The starting design is an antibody Fv modelled against an antibiotic biosynthesis monooxygenase from a Planctomycetota bacterium. Every structure and binding change here is a computer prediction, not a measurement.

Target: MRIIIAEMKAAPGKRAQLIDLLNGMLEPSRMEPGCISYRYFFSSEDPDLVHFYEQWQNQAAIDEHFASDHFRDLGVRIPDLIISGPDIRIYDAAPVEPAIS

Starting design, each chain numbered sequentially: VH: DVQLQESGPSLVKPSQTLSLTCSVTGDSISSGEWSWIRKFPGNRLEYMGFVDYNGKTFYNPSLKSRISITRDTSKNQYYLDLNSVTTEDTATYYCANEELEYWGQGTLVTVSA VL: DIVLTQSPATLSVTPGNSVSLSCRASQSITLQVHWYQQKSHESPRLLIKYVLFRTSGIPSRFSGSGSGTDFTLSINSVETEDFGMYFCQQDFDELLTFGGGTKLEIK

The two are predicted to dock like this:
């Protein structure tokens, strides 16, 4: 399993537009066959700071996500809405204990 | 805005230690990673290494026996020491932040007898 | 070490025309490719992060693409201010490496 953590900061006055763009990513990304989970959060200490948390089945799933039309559209539109980032980190991860829900 | 500036001698003799200072303004070196990069004649860029907020370092294996990167958080400065230099160490030296987004202006260091 | 191979070494273009610069990695590096411009007597300037994301202040005529090991910087309608050196860089592992550069010059 792969985990993506991405960080970005909204430009002054652009938070609402950034939210609209990021919300548009949610359903298309979650519908990708290799997507396990896809969501973002704002920092309680900085209301303009966004963190994405994503879980993907494997590297092939991530490669398909990065090649998708919705990810490319994000790349075109996001530069005008943020003042820092995106800073993207990818981890190879496995559960250390069985999590039985 | 983050600004970085290199300072130090422009001429160093072979076998001596090359010592440079990076002065940082607009951000604190108490967080993140702080890097040194050099550009050789002929436009080849080489990543030299970093020092982080805990004082942990990473060094390019090709330099590991000769390089030391240190910091002084009270001055908001970090340093490069490169021991036993040869003429092959002649380059423009840059300091940069973790993402290599902010670079110093660069300083040319010539190693010559 | 992850080797980045840029081609061509020199690219001559008439202003107004479009160009593409190639960067090939010795192994898959996901999207961890970044592009820099360096003009004479200046520091490298970060143009694009993570293949696709233009940094603040970079004109929309610059765009990036690629997957796996093959990455491209495209400049649509080159302007005279665009001439200089272009480098790709990877941060997939702790030892960051740069490509050998492409010189963009006036034809």
């Amino acid at each position: 399993m792969r985990i993506i953590i991405a960080e970005m900061k909204a430009a002054p006055g652009k938070r609402a537009q950034l939210i609209d763009l990021l919300n548009g990513m949610l359903e298309p990304s979650r519908m990708e066959p290799g997507c396990i989970s896809y969501r973002y959060f704002f920092s309680s200490e900085d209301p303009d700071l966004v963190h994405f948390y994503e879980q993907w089945q494997n590297q092939a799933a991530i490669d398909e996500h990065f090649a998708s039309d919705h990810f490319r559209d994000l790349g075109v539109r996001i530069p005008d809405l943020i003042i820092s980032g995106p800073d993207i980190r990818i981890y190879d991860a496995a559960p250390v204990e069985p999590a039985i829900s | 805005d983050v600004q970085l500036q290199e300072s130090g001698p422009s001429l160093v003799k072979p076998s001596q230690t090359l010592s440079l200072t990076c002065s940082v303004t607009g951000d604190s070196i108490s967080s993140g990673e702080w890097s040194w990069i050099r550009k050789f004649p002929g436009n080849r860029l080489e990543y030299m290494g970093f020092v982080d907020y805990n004082g942990k370092t990473f060094y390019n294996p090709s330099l590991k026996s000769r390089i030391s990167i240190t910091r002084d958080t009270s001055k908001n400065q970090y340093y490069l020491d490169l021991n036993s230099v040869t003429t092959e160490d002649t380059a423009t030296y840059y300091c940069a932040n973790e993402e290599l987004e902010y670079w110093g202006q660069g300083t040319l260091v010539t190693v010559s007898a | 070490d992850i080797v980045l191979t840029q081609s061509p070494a020199t690219l001559s273009v008439t202003p107004g025309n479009s160009v593409s610069l190639s960067c090939r990695a010795s192994q898959s590096i996901t999207l961890q490719v970044h592009w820099y411009q360096q003009k004479s007597h200046e520091s490298p300037r970060l143009l694009i992060k993570y293949v696709l994301f233009r940094t603040s202040g970079i004109p929309s005529r610059f765009s990036g693409s690629g997957s796996g090991t093959d990455f491209t910087l495209s400049i649509n309608s080159v302007e005279t201010e665009d001439f200089g050196m272009y480098f790709c860089q990877q941060d997939f592992d702790e030892l960051l490496t740069f490509g050998g550069g492409t010189k963009l010059e006036i034809k």

The light chain makes most of the contact. Its Thr30, Leu31, Leu52, Phe53 and Arg54 lie against a largely hydrophobic, helical face of the target, while its Lys49 and Tyr50 meet the target's Pro86 to Ile88, where a loop becomes a strand. Heavy Glu98 forms a salt bridge with target Arg89, and heavy Glu99 sits near target Asp87.

How is predicted binding affected by light Leu31Ile + Tyr50Phe? Leu31 touches target Phe66 and Phe71; Tyr50 rests on target Asp87 and Ile88, hydrogen bonding to the latter's backbone.

Result: It goes up, and this candidate becomes the running best. Both positions keep their packing partners, though the hydrogen bond disappears. That bond seems dispensable, but neither substitution can be credited alone.

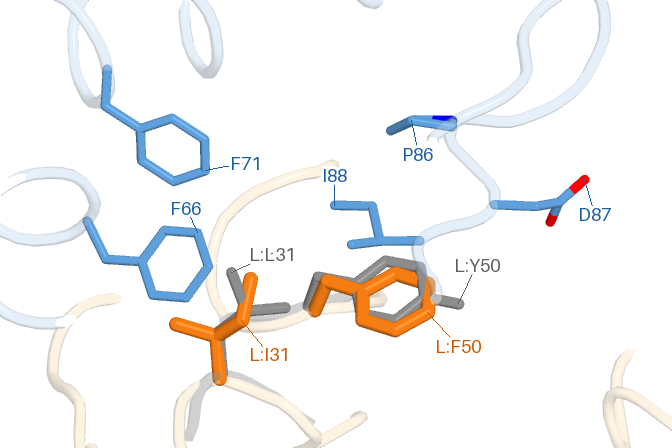
Light Leu31Ile + Tyr50Phe near target Phe66, Phe71 and Ile88, with old side chains gray, new ones orange and target residues blue. Each close-up shows one of several predicted models, with close polar atoms joined by dashes; the description keeps to bonds found in a majority of the models.

True or false: light Phe50Asn, replacing the ring against target Asp87 and Ile88, would cost predicted binding.

Result: True, so Phe50 stays. Asparagine reaches only Ile88, and the small polar group probably covers the strand less well.

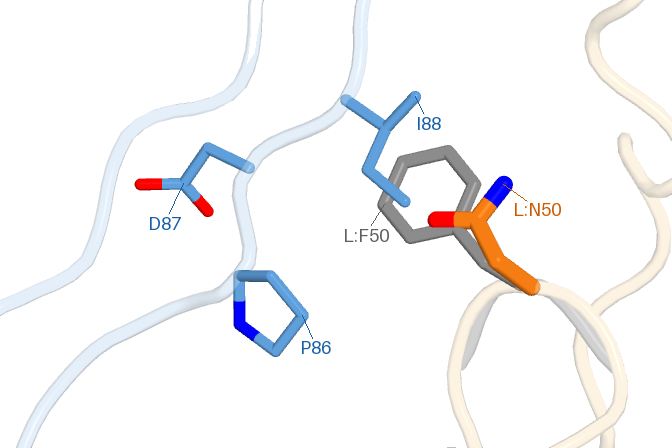
Light Phe50Asn beside target Pro86, Asp87 and Ile88.

Should light Lys49Arg + Phe53Tyr bind worse than the running best? Framework Lys49 pairs with target Asp87, and Phe53 nestles among target Phe71, Gly75, Ile78 and Pro86.

Result: Yes, far worse in the prediction, and both are dropped. The model cannot place this candidate reliably, so contacts offer no explanation.

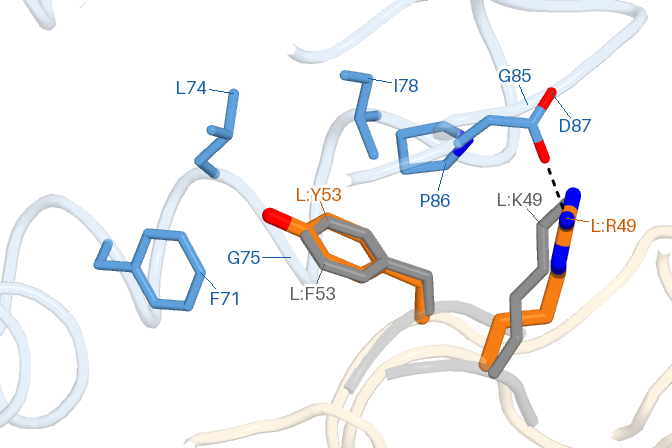
Light Lys49Arg + Phe53Tyr with target Phe71, Ile78, Pro86 and Asp87.

Does light Gln32Phe, at a CDR-L1 position with no steady target contact, raise, lower or preserve predicted binding?

Result: It raises it and is carried forward. The ring reaches target Ile90, probably burying hydrophobic surface that glutamine leaves unused.

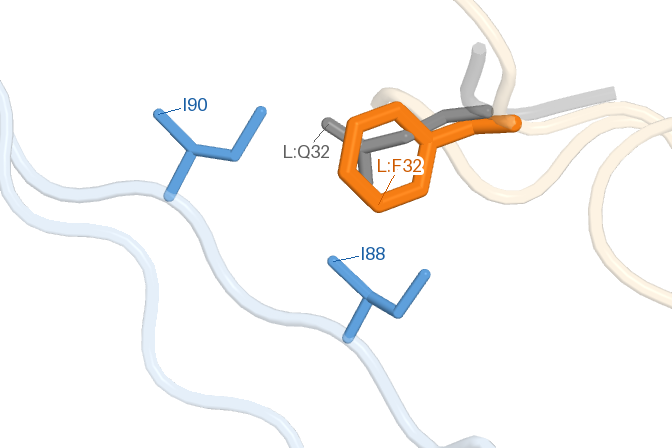
Light Gln32Phe beside target Ile88 and Ile90.

What happens to computed binding with light Leu52His + Phe53Trp? Both CDR-L2 residues touch target Phe71, and Phe53 also meets target Leu74, Gly75, Ile78 and Pro86.

Result: It falls steeply, and the running best stands. No dependable complex emerges. Crowding by tryptophan or the polarity of histidine could be responsible.

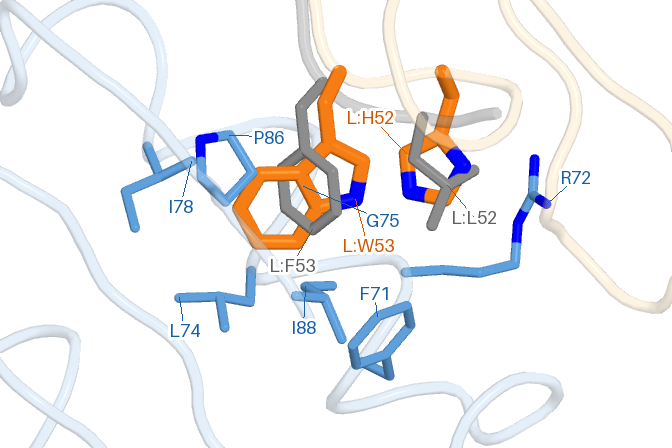
Light Leu52His + Phe53Trp near target Phe71, Leu74 and Ile78.

True or false: light Phe50Arg + Arg54Asp would weaken predicted binding. Phe50 now covers target Pro86 through Ile88, and Arg54 leans on target Pro79.

Result: True, by a wide margin, and neither is kept. The binding position becomes uncertain. Putting charge in place of a packed ring and reversing another charge are both plausible causes.

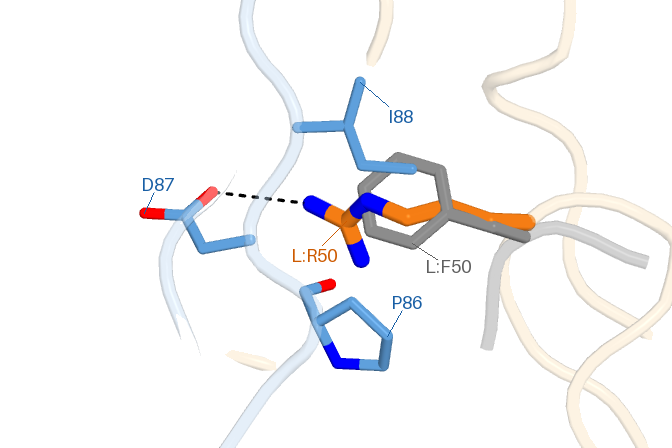
Light Phe50Arg beside target Pro86, Asp87 and Ile88.

Is light Phe50Lys, replacing that same ring over target Pro86 through Ile88, expected to bind worse than the running best?

Result: Yes, much worse, so it is rejected. Lysine touches only Ile88. Light Phe53 gains contact there too, but light Lys49 loses its salt bridge to target Asp87 and its hydrogen bond to the Pro86 backbone, and heavy Glu99 no longer lies near Asp87. The ring may help hold its neighbours in position.

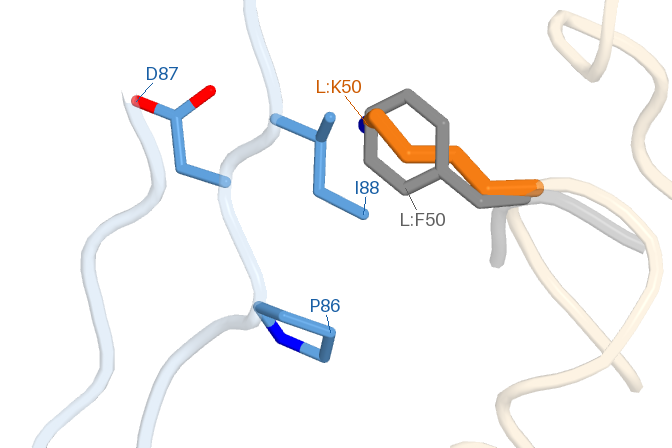
Light Phe50Lys with target Pro86, Asp87 and Ile88.

Does heavy Glu99Lys raise, lower or preserve modelled binding? This CDR-H3 glutamate lies close to the like charge of target Asp87.

Result: It raises it, giving a new running best. Lysine lies against Asp87 and forms a salt bridge, apparently turning repulsion into attraction.

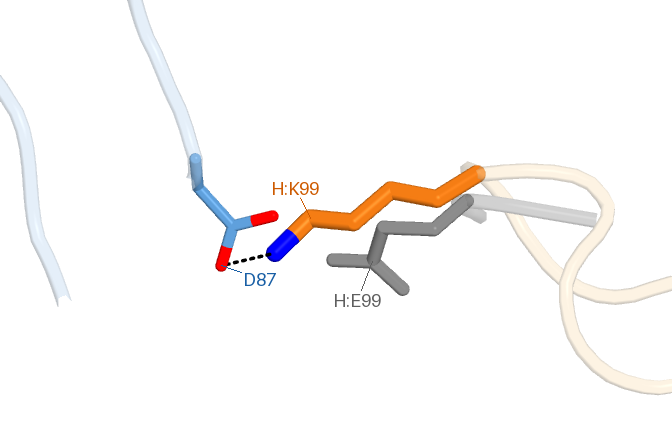
Heavy Glu99Lys beside target Asp87.

How does predicted binding respond to light Arg54His, at the contact with target Pro79?

Result: It goes down, and Arg54 remains. Histidine still touches Pro79, so the loss may reflect its shorter reach and mostly neutral state near target Asp80.

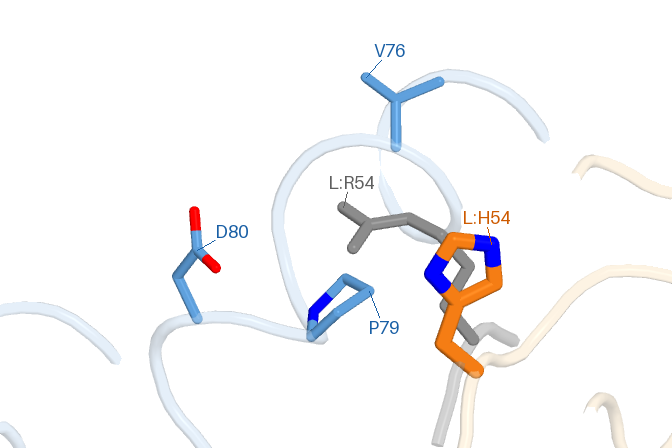
Light Arg54His near target Val76, Pro79 and Asp80.

True or false: light Lys49Pro + Arg54Leu would sacrifice some computed binding. Lys49 bonds to target Asp87 and the Pro86 backbone, while Arg54 touches target Pro79.

Result: True, and the pair is discarded. Leucine keeps the Pro79 contact, but proline makes no lasting contact. Losing the lysine's bonds probably hurts, although the arginine's removal may contribute.

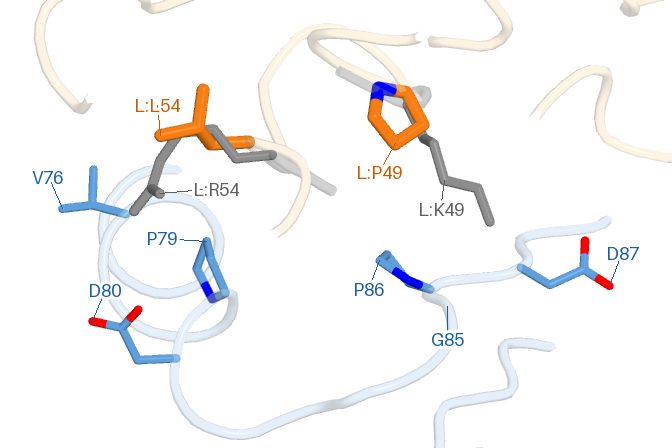
Light Lys49Pro + Arg54Leu with target Pro79, Asp80, Pro86 and Asp87.

Should light Thr30Ser + Val51Ala bind worse than the running best? Thr30 now just grazes target Gln59 and Ile90, and Val51 has no consistent target partner.

Result: No, it is predicted to bind better, and both are adopted. Ser30 brushes target Gln59, Asp63 and Phe66, while Ala51 still makes no steady contact. Such faint contacts do not explain the gain.

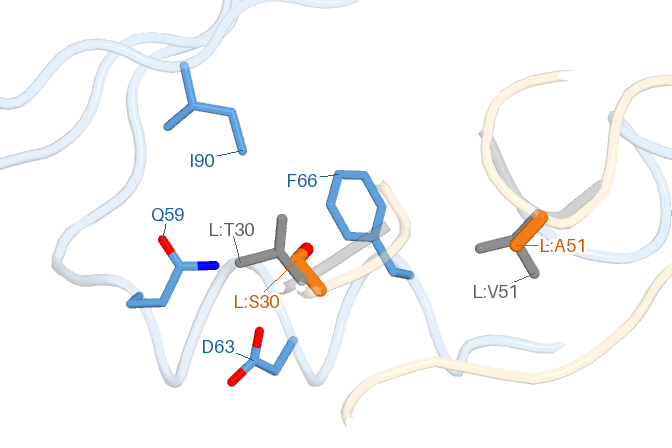
Light Thr30Ser + Val51Ala near target Gln59, Asp63, Phe66 and Ile90.

Does heavy Tyr53Pro, at a CDR-H2 position that does not steadily engage the target, raise, lower or preserve predicted binding?

Result: It roughly preserves it, leaving the running best unchanged. Proline also stays clear of the target, which likely explains the indifference.

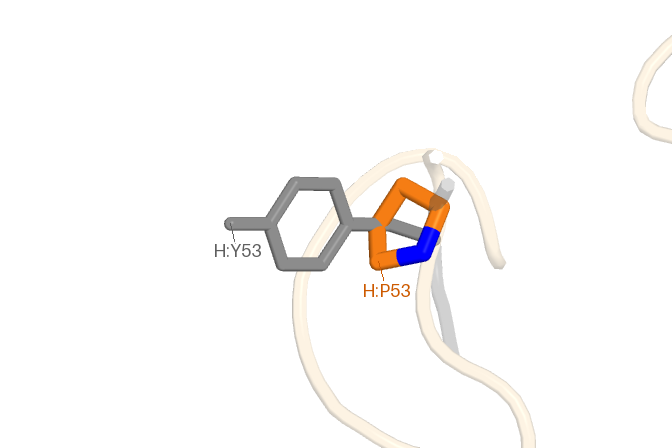
Heavy Tyr53Pro, with no target residue close enough to draw.

How is modelled binding affected by light Leu52Tyr, where leucine rests against target Phe71?

Result: It goes down, so Leu52 is retained. Tyrosine touches the same residue and gains no other, suggesting that its bulk and hydroxyl fit less well.

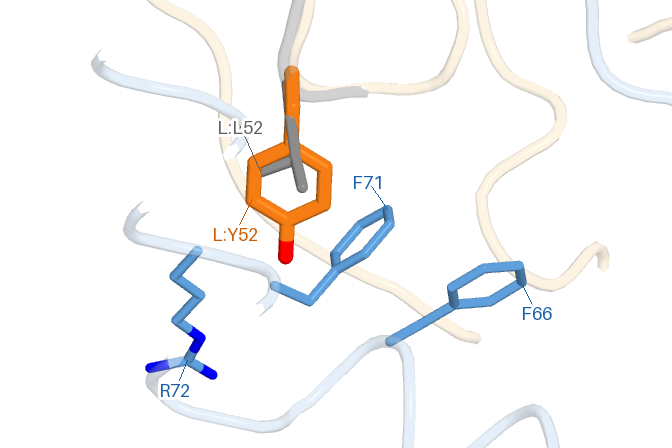
Light Leu52Tyr near target Phe66, Phe71 and Arg72.

True or false: light Phe53Tyr alone would cost predicted binding. The phenylalanine sits among target Phe71, Gly75, Ile78 and Pro86.

Result: True, and heavily, so Phe53 stays. Tyrosine keeps those neighbours, but light Lys49 trades its hydrogen bond to the target Pro86 backbone for packing against Gly85 and Pro86. The hydroxyl is probably hard to accommodate in this nonpolar pocket, which could also account for the earlier loss with Lys49Arg + Phe53Tyr.

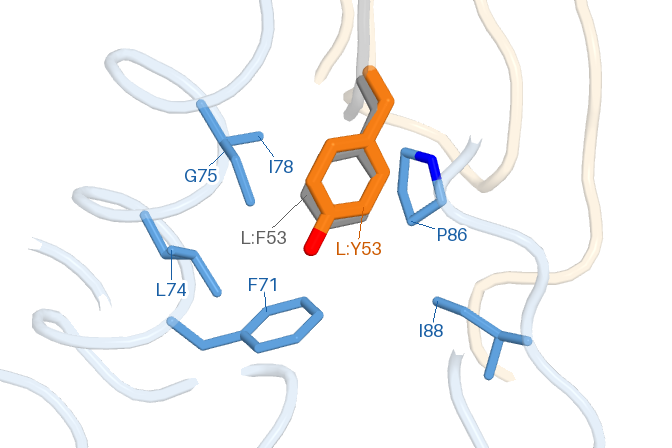
Light Phe53Tyr among target Phe71, Gly75, Ile78 and Pro86.

Would light Ile31Met, at the contact with target Phe66 and Phe71, bind worse than the running best?

Result: Yes, according to the model, and it is set aside. Methionine touches both rings, but light Phe50 loses target Pro86. A compact, branched side chain may support the local packing better.

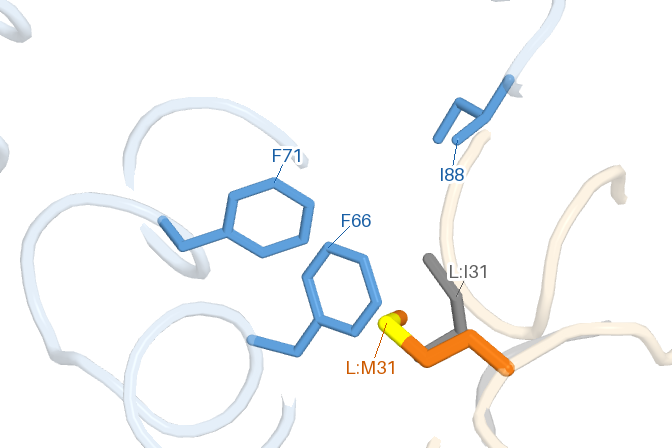
Light Ile31Met near target Phe66, Phe71 and Ile88.

Does light Ile31Val + Phe53Ile raise, lower or preserve computed binding? Ile31 spans target Phe66 and Phe71, and Phe53 fills the pocket between target Phe71 and Pro86.

Result: It lowers it sharply, and neither is adopted. Val31 keeps only Phe66, Ile53 keeps only Pro86, and light Phe50 slips off Pro86. Together the smaller side chains probably leave the hydrophobic face underfilled.

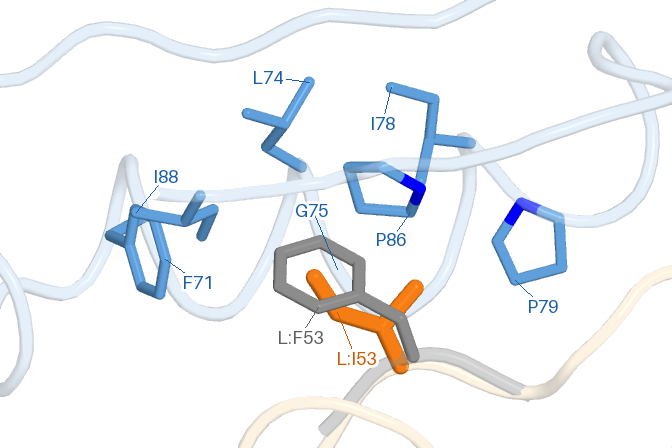
Light Phe53Ile among target Phe71, Ile78 and Pro86.

What does light Arg54Trp do to predicted binding? In the running best, the arginine touches target Pro79 and forms a salt bridge with target Asp80.

Result: It drops greatly, so Arg54 is kept. Tryptophan retains Pro79 but loses the salt bridge. As with histidine, touching the proline seems insufficient without the positive charge.

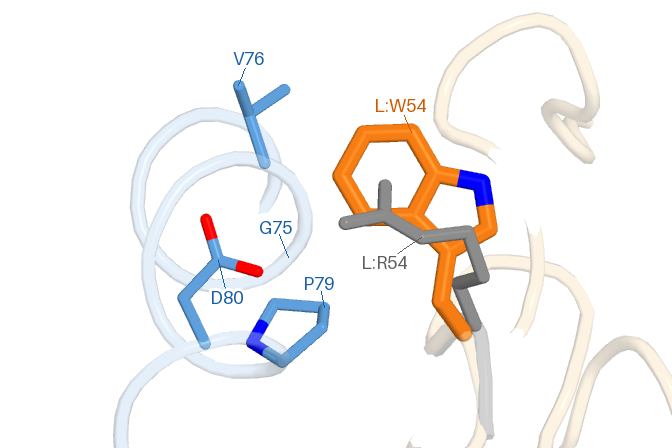
Light Arg54Trp near target Pro79 and Asp80.

The overall best design carries heavy Glu99Lys and light Thr30Ser + Leu31Ile + Gln32Phe + Tyr50Phe + Val51Ala. It is predicted to bind far better than the start, and its interface is modelled with confidence.

Final design: VH: DVQLQESGPSLVKPSQTLSLTCSVTGDSISSGEWSWIRKFPGNRLEYMGFVDYNGKTFYNPSLKSRISITRDTSKNQYYLDLNSVTTEDTATYYCANEKLEYWGQGTLVTVSA VL: DIVLTQSPATLSVTPGNSVSLSCRASQSISIFVHWYQQKSHESPRLLIKFALFRTSGIPSRFSGSGSGTDFTLSINSVETEDFGMYFCQQDFDELLTFGGGTKLEIK

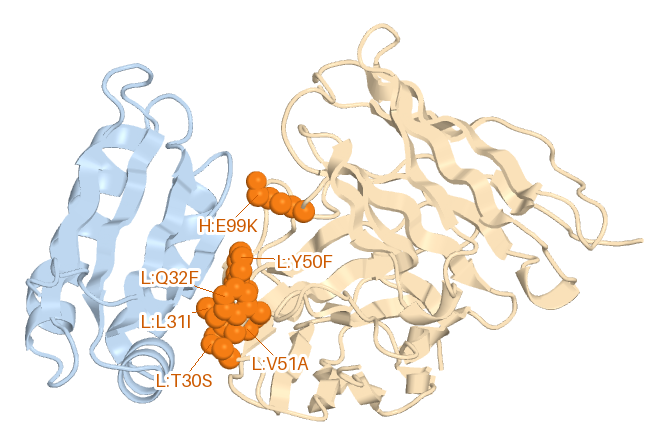
The final complex, with the target pale blue, the binder pale orange and side chains that differ from the start as orange spheres.

What does this target want from a binder? The predictions favor a closely fitted hydrophobic centre on the light chain: Phe53 among target Phe71, Gly75, Ile78 and Pro86, Phe50 over target Pro86 through Ile88, and Phe32 against target Ile88 and Ile90. Branched aliphatic side chains complete it, with Ile31 on target Phe66 and Phe71, and Leu52 on Phe71.

Around that centre they favor complementary charges: light Lys49 and heavy Lys99 at target Asp87, light Arg54 at target Asp80, and heavy Glu98 at target Arg89, though that glutamate is never varied. Small residues at light 30 and 51 help as a pair, for unclear reasons.

The predictions argue against an acid facing target Asp87, a small polar or positive residue at light 50, tyrosine at light 52, methionine at light 31 and loss of the charge at light 54. Light 53 looks especially intolerant, since even an added hydroxyl brings a large predicted loss.